User: My target is a bacterial thioesterase domain-containing protein, and my binder is a nanobody.

Target: MDTDALASTIPFAATLGIDINEVTPQRVSATMDWAEERCTTGGILHGGALMAFADTIGAVCAVANLPPGAGTATIESKTNFFRAVRQGVVTAVCEPLHIGRTTIVVQTNLTDERAKLVAQVTQTQAVLAG

Starting nanobody: QLQLVESGGGLVQPGGSLRLSCEASGFTFDIFVTGWYRQAPGKQRELVAFILINGYSNYADSVKGRFTISRDNAKNTVYLQMNSLRPEDTAIYYCATSSLGSSFRFNDMPYWGKGTPVTVSS

This is the structural model for those sequences.
């Protein structure tokens, strides 16, 4: 493998420092640390980082619910932001709301270290035939 | 850098068992999913079983109850235990891995082994 090509292709999700803790068809949980490089100028964790975290976790939840041989892609994602994160660890818990033949809808709750809801993401994943 | 090596294939009689191994090297903690696939002569390659990073696994209907996927993180190896083998299970068996991106397809995995042949015949 070409080491120069590998070094230039670091996946975006890996740059977020996501640590996946649990994966089942009913529930996906993961964490992401506050970090200065993921913040706005005011030291508040960037809303885009929270959105990317949830997008990744929602895709994982969708994959855990796919029939063998199928695929998935994100159709739509909506985020409501409730609370700023200025330090510590954000926890994501994703659960399916709907598992259909052609679509899977998942919802991810993002909480801070005090278990306060920081954001909620609902996303629709296509089920792509094999 | 990234390499998958399958082993454990061979010739077995109907009703017999084999355990396939998929040893990964050069991979990081970014491996999200590992799948076992098979391709019989003249047929398209099909997903047989997969296992996710935390151990969640699932199977094609044709092998449920007969095949078990598992992993040993210390050996960086994923196994496929194949029991009650039938002539229809004859194929070249491949393992494949992926990280998770904005889209994912079981039929378009980025990293593949070279395969290990399994023949079920009397």
């Amino acid at each position: 493998m070409d080491t120069d090509a590998l070094a230039s292709t670091i996946p975006f999700a890996a740059t977020l420092g996501i640590d996946i803790n649990e994966v089942t068809p009913q529930r996906v949980s993961a964490t992401m640390d506050w970090a200065e490089e993921r913040c706005t100028t005011g030291g508040i964790l960037h809303g885009g980082a929270l959105m990317a975290f949830a997008d990744t976790i929602g895709a994982v939840c969708a994959v855990a619910n796919l029939p063998p041989g199928a695929g998935t892609a994100t159709i739509e994602s909506k985020t409501n932001f409730f609370r700023a994160v200025r330090q510590g660890v954000v926890t994501a818990v994703c659960e399916p709301l709907h598992i259909g033949r052609t679509t899977i809808v998942v919802q991810t709750n993002l909480t801070d270290e005090r278990a306060k809801l920081v954001a909620q993401v609902t996303q629709t994943q296509a089920v792509l035939a094999g | 850098q990234l390499q998958l090596v399958e082993s454990g294939g061979g010739l077995v009689q109907p009703g017999g068992s084999l355990r396939l191994s998929c040893e990964a090297s050069g991979f990081t903690f970014d491996i999200f999913v590992t799948g076992w696939y098979r391709q019989a002569p003249g047929k398209q390659r099909e997903l047989v079983a997969f296992i996710l990073i935390n151990g969640y696994s699932n199977y094609a209907d044709s092998v449920k109850g007969r095949f078990t996927i598992s992993r040993d993180n210390a050996k960086n190896t994923v196994y496929l235990q194949m029991n009650s083998l039938r002539p229809e299970d004859t194929a070249i068996y491949y393992c494949a891995t992926s990280s998770l991106g904005s889209s994912f397809r079981f039929n378009d995995m980025p990293y593949w082994g070279k395969g290990t042949p399994v023949t079920v015949s009397s």

Where do they meet?

Model: At a largely nonpolar site. With each chain numbered sequentially, rather than by an antibody scheme, the nanobody's CDR1 touches target V60 and V63, CDR2 covers target V23, P25 and A64, and CDR3 pairs with the backbone of target A70 and T72. All structures and outcomes here are computed, not measured. Each step mutates the best design so far, the template.

User: Would you expect F32→K + Y56→I + F106→Y + N107→D to help engagement?

Model: No, it is predicted to hinder it. In the template, F32 rests on target V60 and V63, and Y56 on target V23, P25 and A64. The variant has no reliable pose. A charge beside those valines may be costly, though any of the four mutations could contribute.

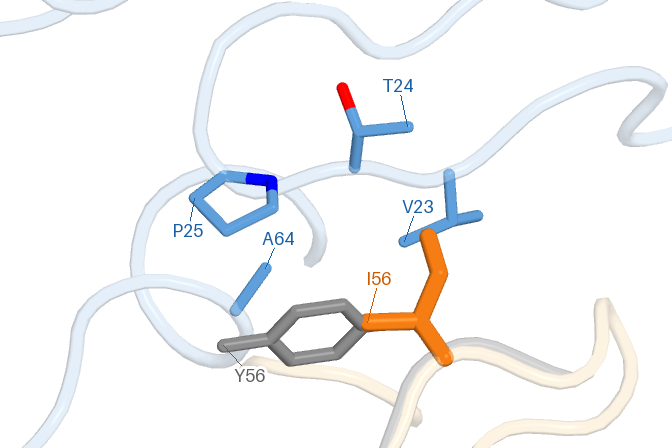
Y56→I overlaid on the template's pose near target V23, P25 and A64, with the old side chain gray, the new orange and the target blue. In every panel, a dashed line is a polar contact in that particular model; only those that persist from model to model count as bonds in the text.

User: Would Y56→F + R105→Y + F106→V bind less well than the template?

Model: Yes, weaker binding is predicted, with no dependable placement. Phenylalanine lacks the hydroxyl that probably bonds Y56 to target A64's backbone, and valine may fall short of target L66 and G69, which CDR3's F106 reaches.

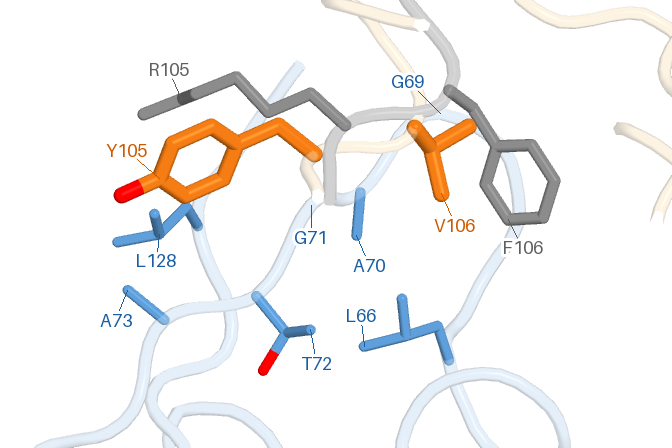
F106→V and R105→Y beside target L66, G69, G71 and L128.

User: What verdict would you give F32→Y + F104→L?

Model: Unfavourable; predicted binding goes down. Both original rings lie against target V63. Making one more polar and shrinking the other might spoil that fit, but the new contacts are uncertain.

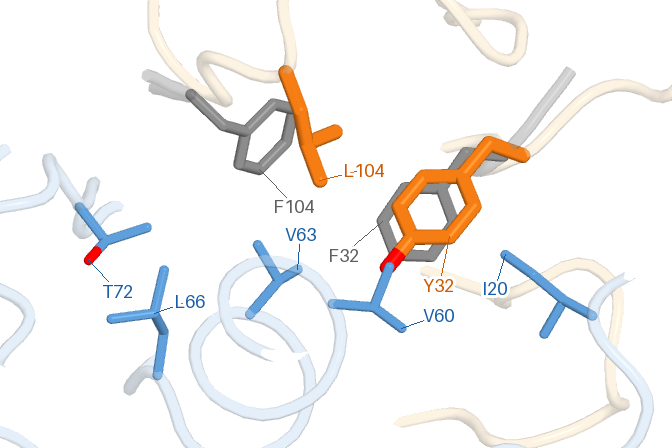
F104→L and F32→Y overlaid on the template's pose near target V60, V63 and T72.

User: Does F50→L + L52→W + Y56→V + F104→S compromise recognition?

Model: Yes, predicted recognition suffers, and no convincing pose emerges. In CDR2, F50 and L52 only graze the target, whereas Y56 and CDR3's F104 sit firmly against it. Losing those two rings plausibly costs more than tryptophan supplies.

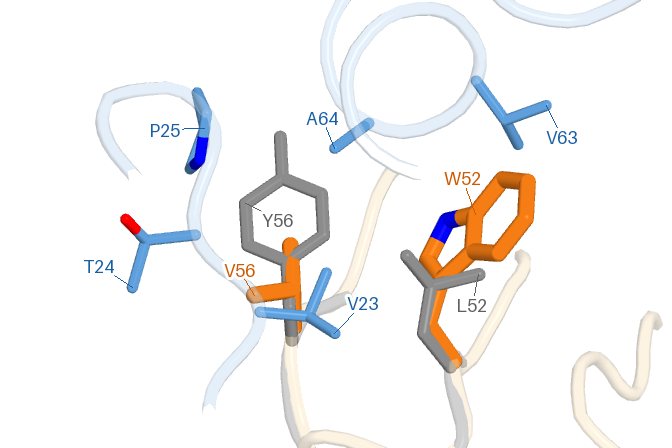
Y56→V and L52→W overlaid on the template's pose near target V23, P25, V63 and A64.

User: Should S102→F + F104→Y help engagement?

Model: No, it is expected to hinder it. The template's S102 brushes target A73 and T74, while F104 pairs with target T72's backbone. Extra bulk could disturb this pairing, although the variant cannot be placed reliably.

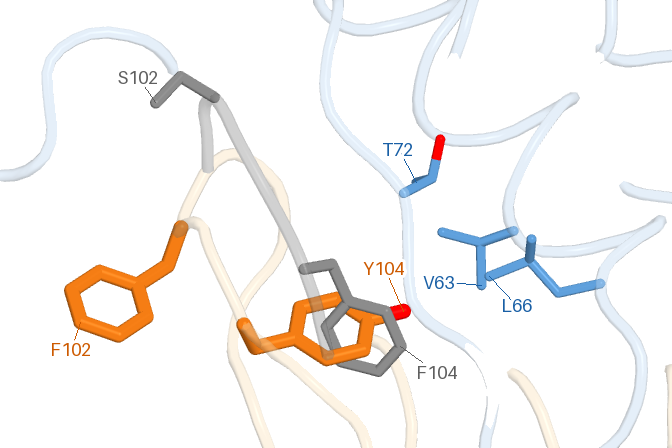
F104→Y and S102→F overlaid on the template's pose near target V63, L66 and T72.

User: Would N54→P + Y56→G bind less well?

Model: Yes, predicted binding falls, so the starting design remains the template. Both original residues contact target V23. Glycine removes a ring and proline constrains the backbone, possibly reshaping CDR2; the resulting pose is unclear.

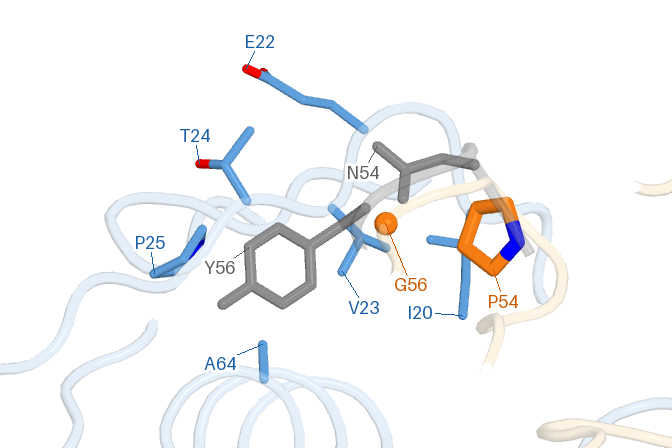
N54→P and Y56→G near target I20, V23, P25 and A64.

User: What is your verdict on D30→S + S103→Y?

Model: Favourable; predicted binding goes up, and both mutations enter the template. In CDR1, S30 settles against target A14, which aspartate only skimmed. In CDR3, position 103 trades target A73 for L128, a suitable nonpolar partner for a ring. Binder I31 also gains target I20 and T56. Either mutation could be responsible.

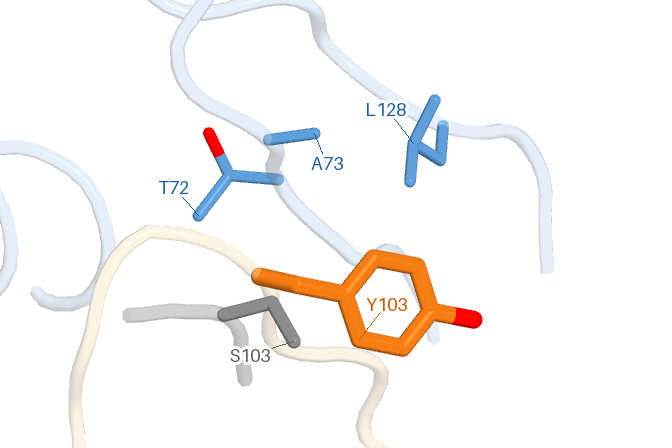
S103→Y beside target T72, A73 and L128.

User: Does F27→S + I31→V + Y56→F + R105→D compromise recognition?

Model: Yes, modelled recognition worsens, and the pose shifts. Binder position 31 leaves target I18, I20 and T56. D105 loses arginine's contact with target L128 and its hydrogen bond to target A129's backbone, a carbonyl bond aspartate could not donate. F56 retains most of tyrosine's packing.

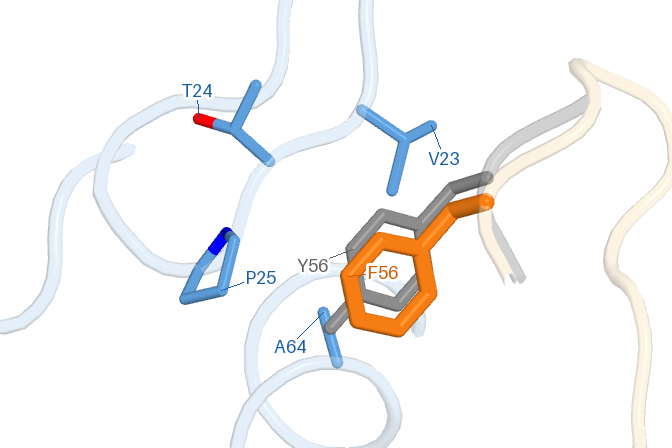
Y56→F against target V23, T24, P25 and A64.

User: Would you expect F29→S + I31→T + I53→G + N54→G to help?

Model: Yes, it is predicted to help, and all four carry forward. T31 keeps isoleucine's contacts, while the glycines loosen CDR2's contact with target I20 and V23. Binder F27 gains target A14, and S30 now hydrogen-bonds to the backbone of target I18 and I20. Smaller side chains may let CDR1 seat more closely.

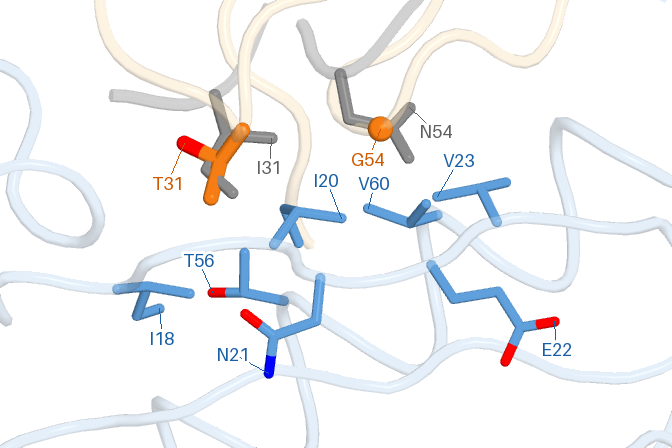
I31→T and N54→G near target I18, I20, V23 and T56.

User: Would F27→S + G54→D bind less well than this template?

Model: Yes, far less well in the prediction, with no trustworthy pose. Serine removes a ring lying on target I10 and A14, and aspartate brings charge near nonpolar target I20 and V23. Either could hurt.

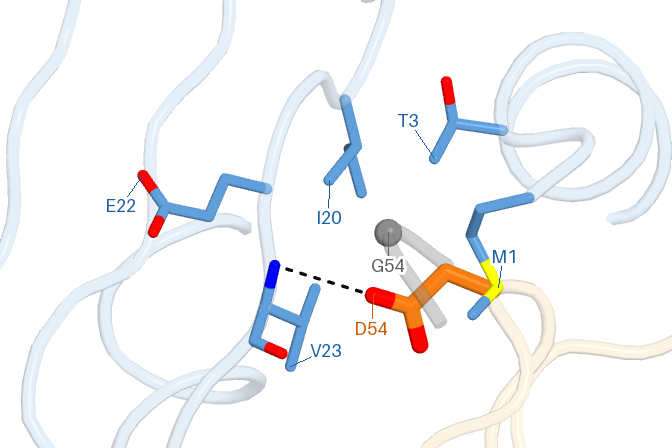
G54→D near target I20, E22 and V23.

User: How would you judge F27→D + S102→L + F106→S?

Model: Very unfavourable; predicted binding drops sharply. The template's F27 covers target I10 and A14, S102 pairs with target T74's backbone, and F106 meets target V63 and G69. The new arrangement is unresolved, but replacing two rings with polar groups probably sacrifices hydrophobic packing.

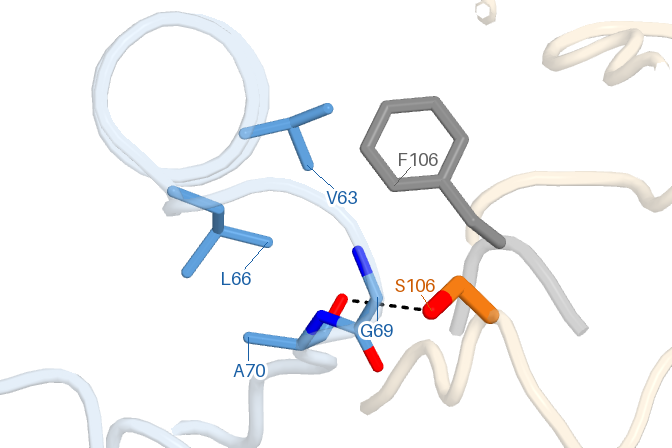
F106→S near target V63, L66, G69 and A70.

User: Does T31→I + G53→I + F106→W compromise recognition?

Model: Yes, it is predicted to. I53 regains target I20, and W106 exchanges target V63 for a backbone bond with target A70. However, I31 has no stable contact, F27 leaves target A14, and S30 loses its bonds to the target backbone. The restored bulk may unseat CDR1.

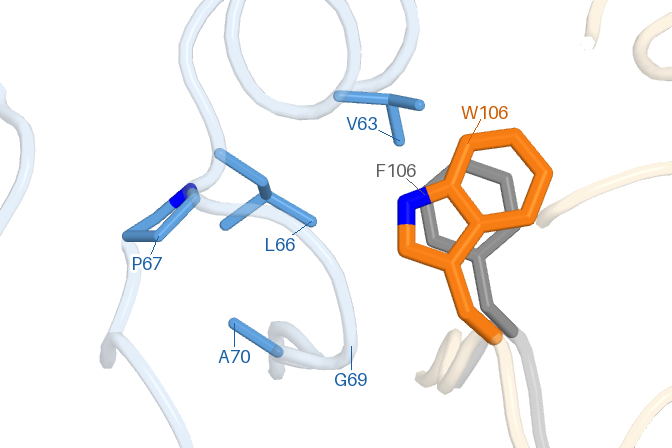
F106→W near target V63, L66, G69 and A70.

User: Should F32→M + S57→A + S99→V help engagement?

Model: Yes, it is expected to, and this becomes the template. In CDR3, V99 nestles against target P11 and A13, where serine only brushed P11. Binder S29 gains target A14, L100 gains target A59, and S102 hydrogen-bonds to target D55. Neither M32 nor A57 makes lasting contact, so valine's nonpolar fit is a plausible cause, though untested alone.

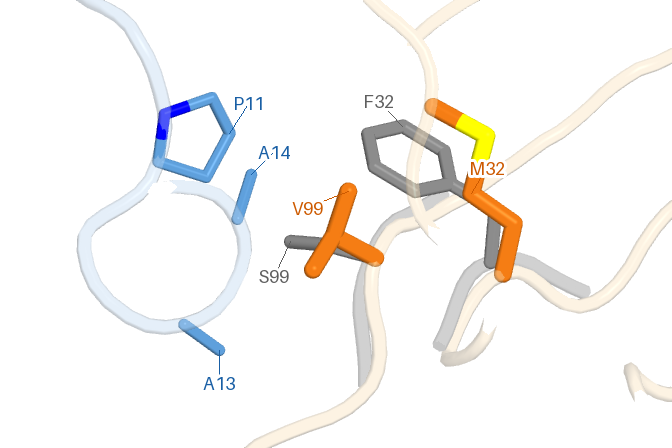
S99→V and F32→M with target P11, A13 and A14.

User: Would Y56→F + A57→T + G101→A + Y103→G bind less well?

Model: Yes, much weaker binding is predicted. F56 keeps its packing and T57 stays off the target. G103 gains a backbone bond with target T72 but abandons target L128. Binder L52, L100 and S102 lose target A64, A59 and D55, respectively. The missing ring and the added methyl at 101 may together reposition CDR3.

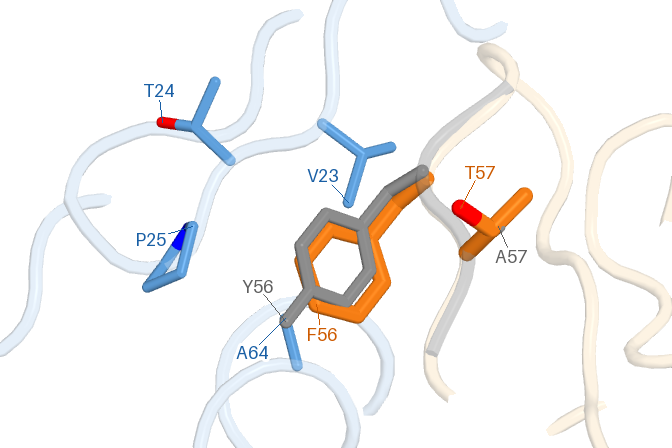
Y56→F and A57→T with target V23, T24, P25 and A64.

User: What verdict would you give T31→I + S98→G + V99→A?

Model: Unfavourable; computed binding declines. I31 gains target A13 and A14 but leaves I20, A99 no longer reaches target A13, and S29 loses target A14. Binder position 98 has no steady contact either way. Alanine may underfill its space while isoleucine displaces its CDR1 neighbours.

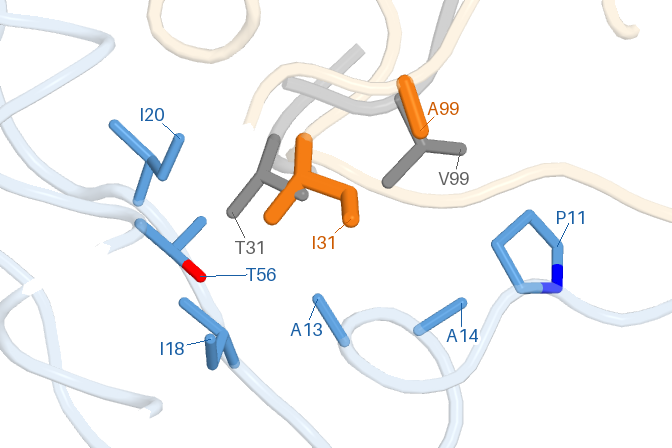
T31→I and V99→A near target P11, A13, A14, I18 and I20.

User: Which design is best overall?

Model: The one carrying F29→S + D30→S + I31→T + F32→M + I53→G + N54→G + S57→A + S99→V + S103→Y. It is predicted to bind far better than the start, with a confidently modelled interface.

Its sequence: QLQLVESGGGLVQPGGSLRLSCEASGFTSSTMVTGWYRQAPGKQRELVAFILGGGYANYADSVKGRFTISRDNAKNTVYLQMNSLRPEDTAIYYCATSVLGSYFRFNDMPYWGKGTPVTVSS

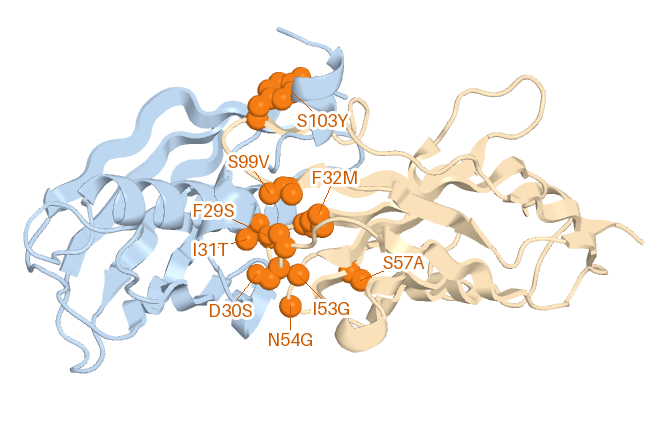
The final complex, with the target pale blue, the binder pale orange and the mutated side chains as orange spheres.

User: What does this target want from a binder?

Model: The predictions favour nonpolar packing framed by hydrogen bonds to the target backbone. In CDR1, that means aromatic F27 over target P11 and A14, with small, polar S30 and T31 at target I18 and I20. In CDR2, it means L52 and Y56 over target V23 and A64, beside glycines at 53 and 54.

In CDR3, they favour aliphatic V99 on target P11 and A13 and L100 on target A59, V60 and V63. Aromatic F104 and F106 also cover target V63, while Y103 and the long R105 reach target L128. S102 bonds to target D55, and the backbones of S102 and F104 pair with target T74 and T72.

They argue against replacing the rings at binder positions 27, 56, 103, 104 and 106, adding bulk at 53 or 102, restoring isoleucine at 31, or placing charge beside nonpolar patches. Every step combines mutations, so these individual preferences remain inferences.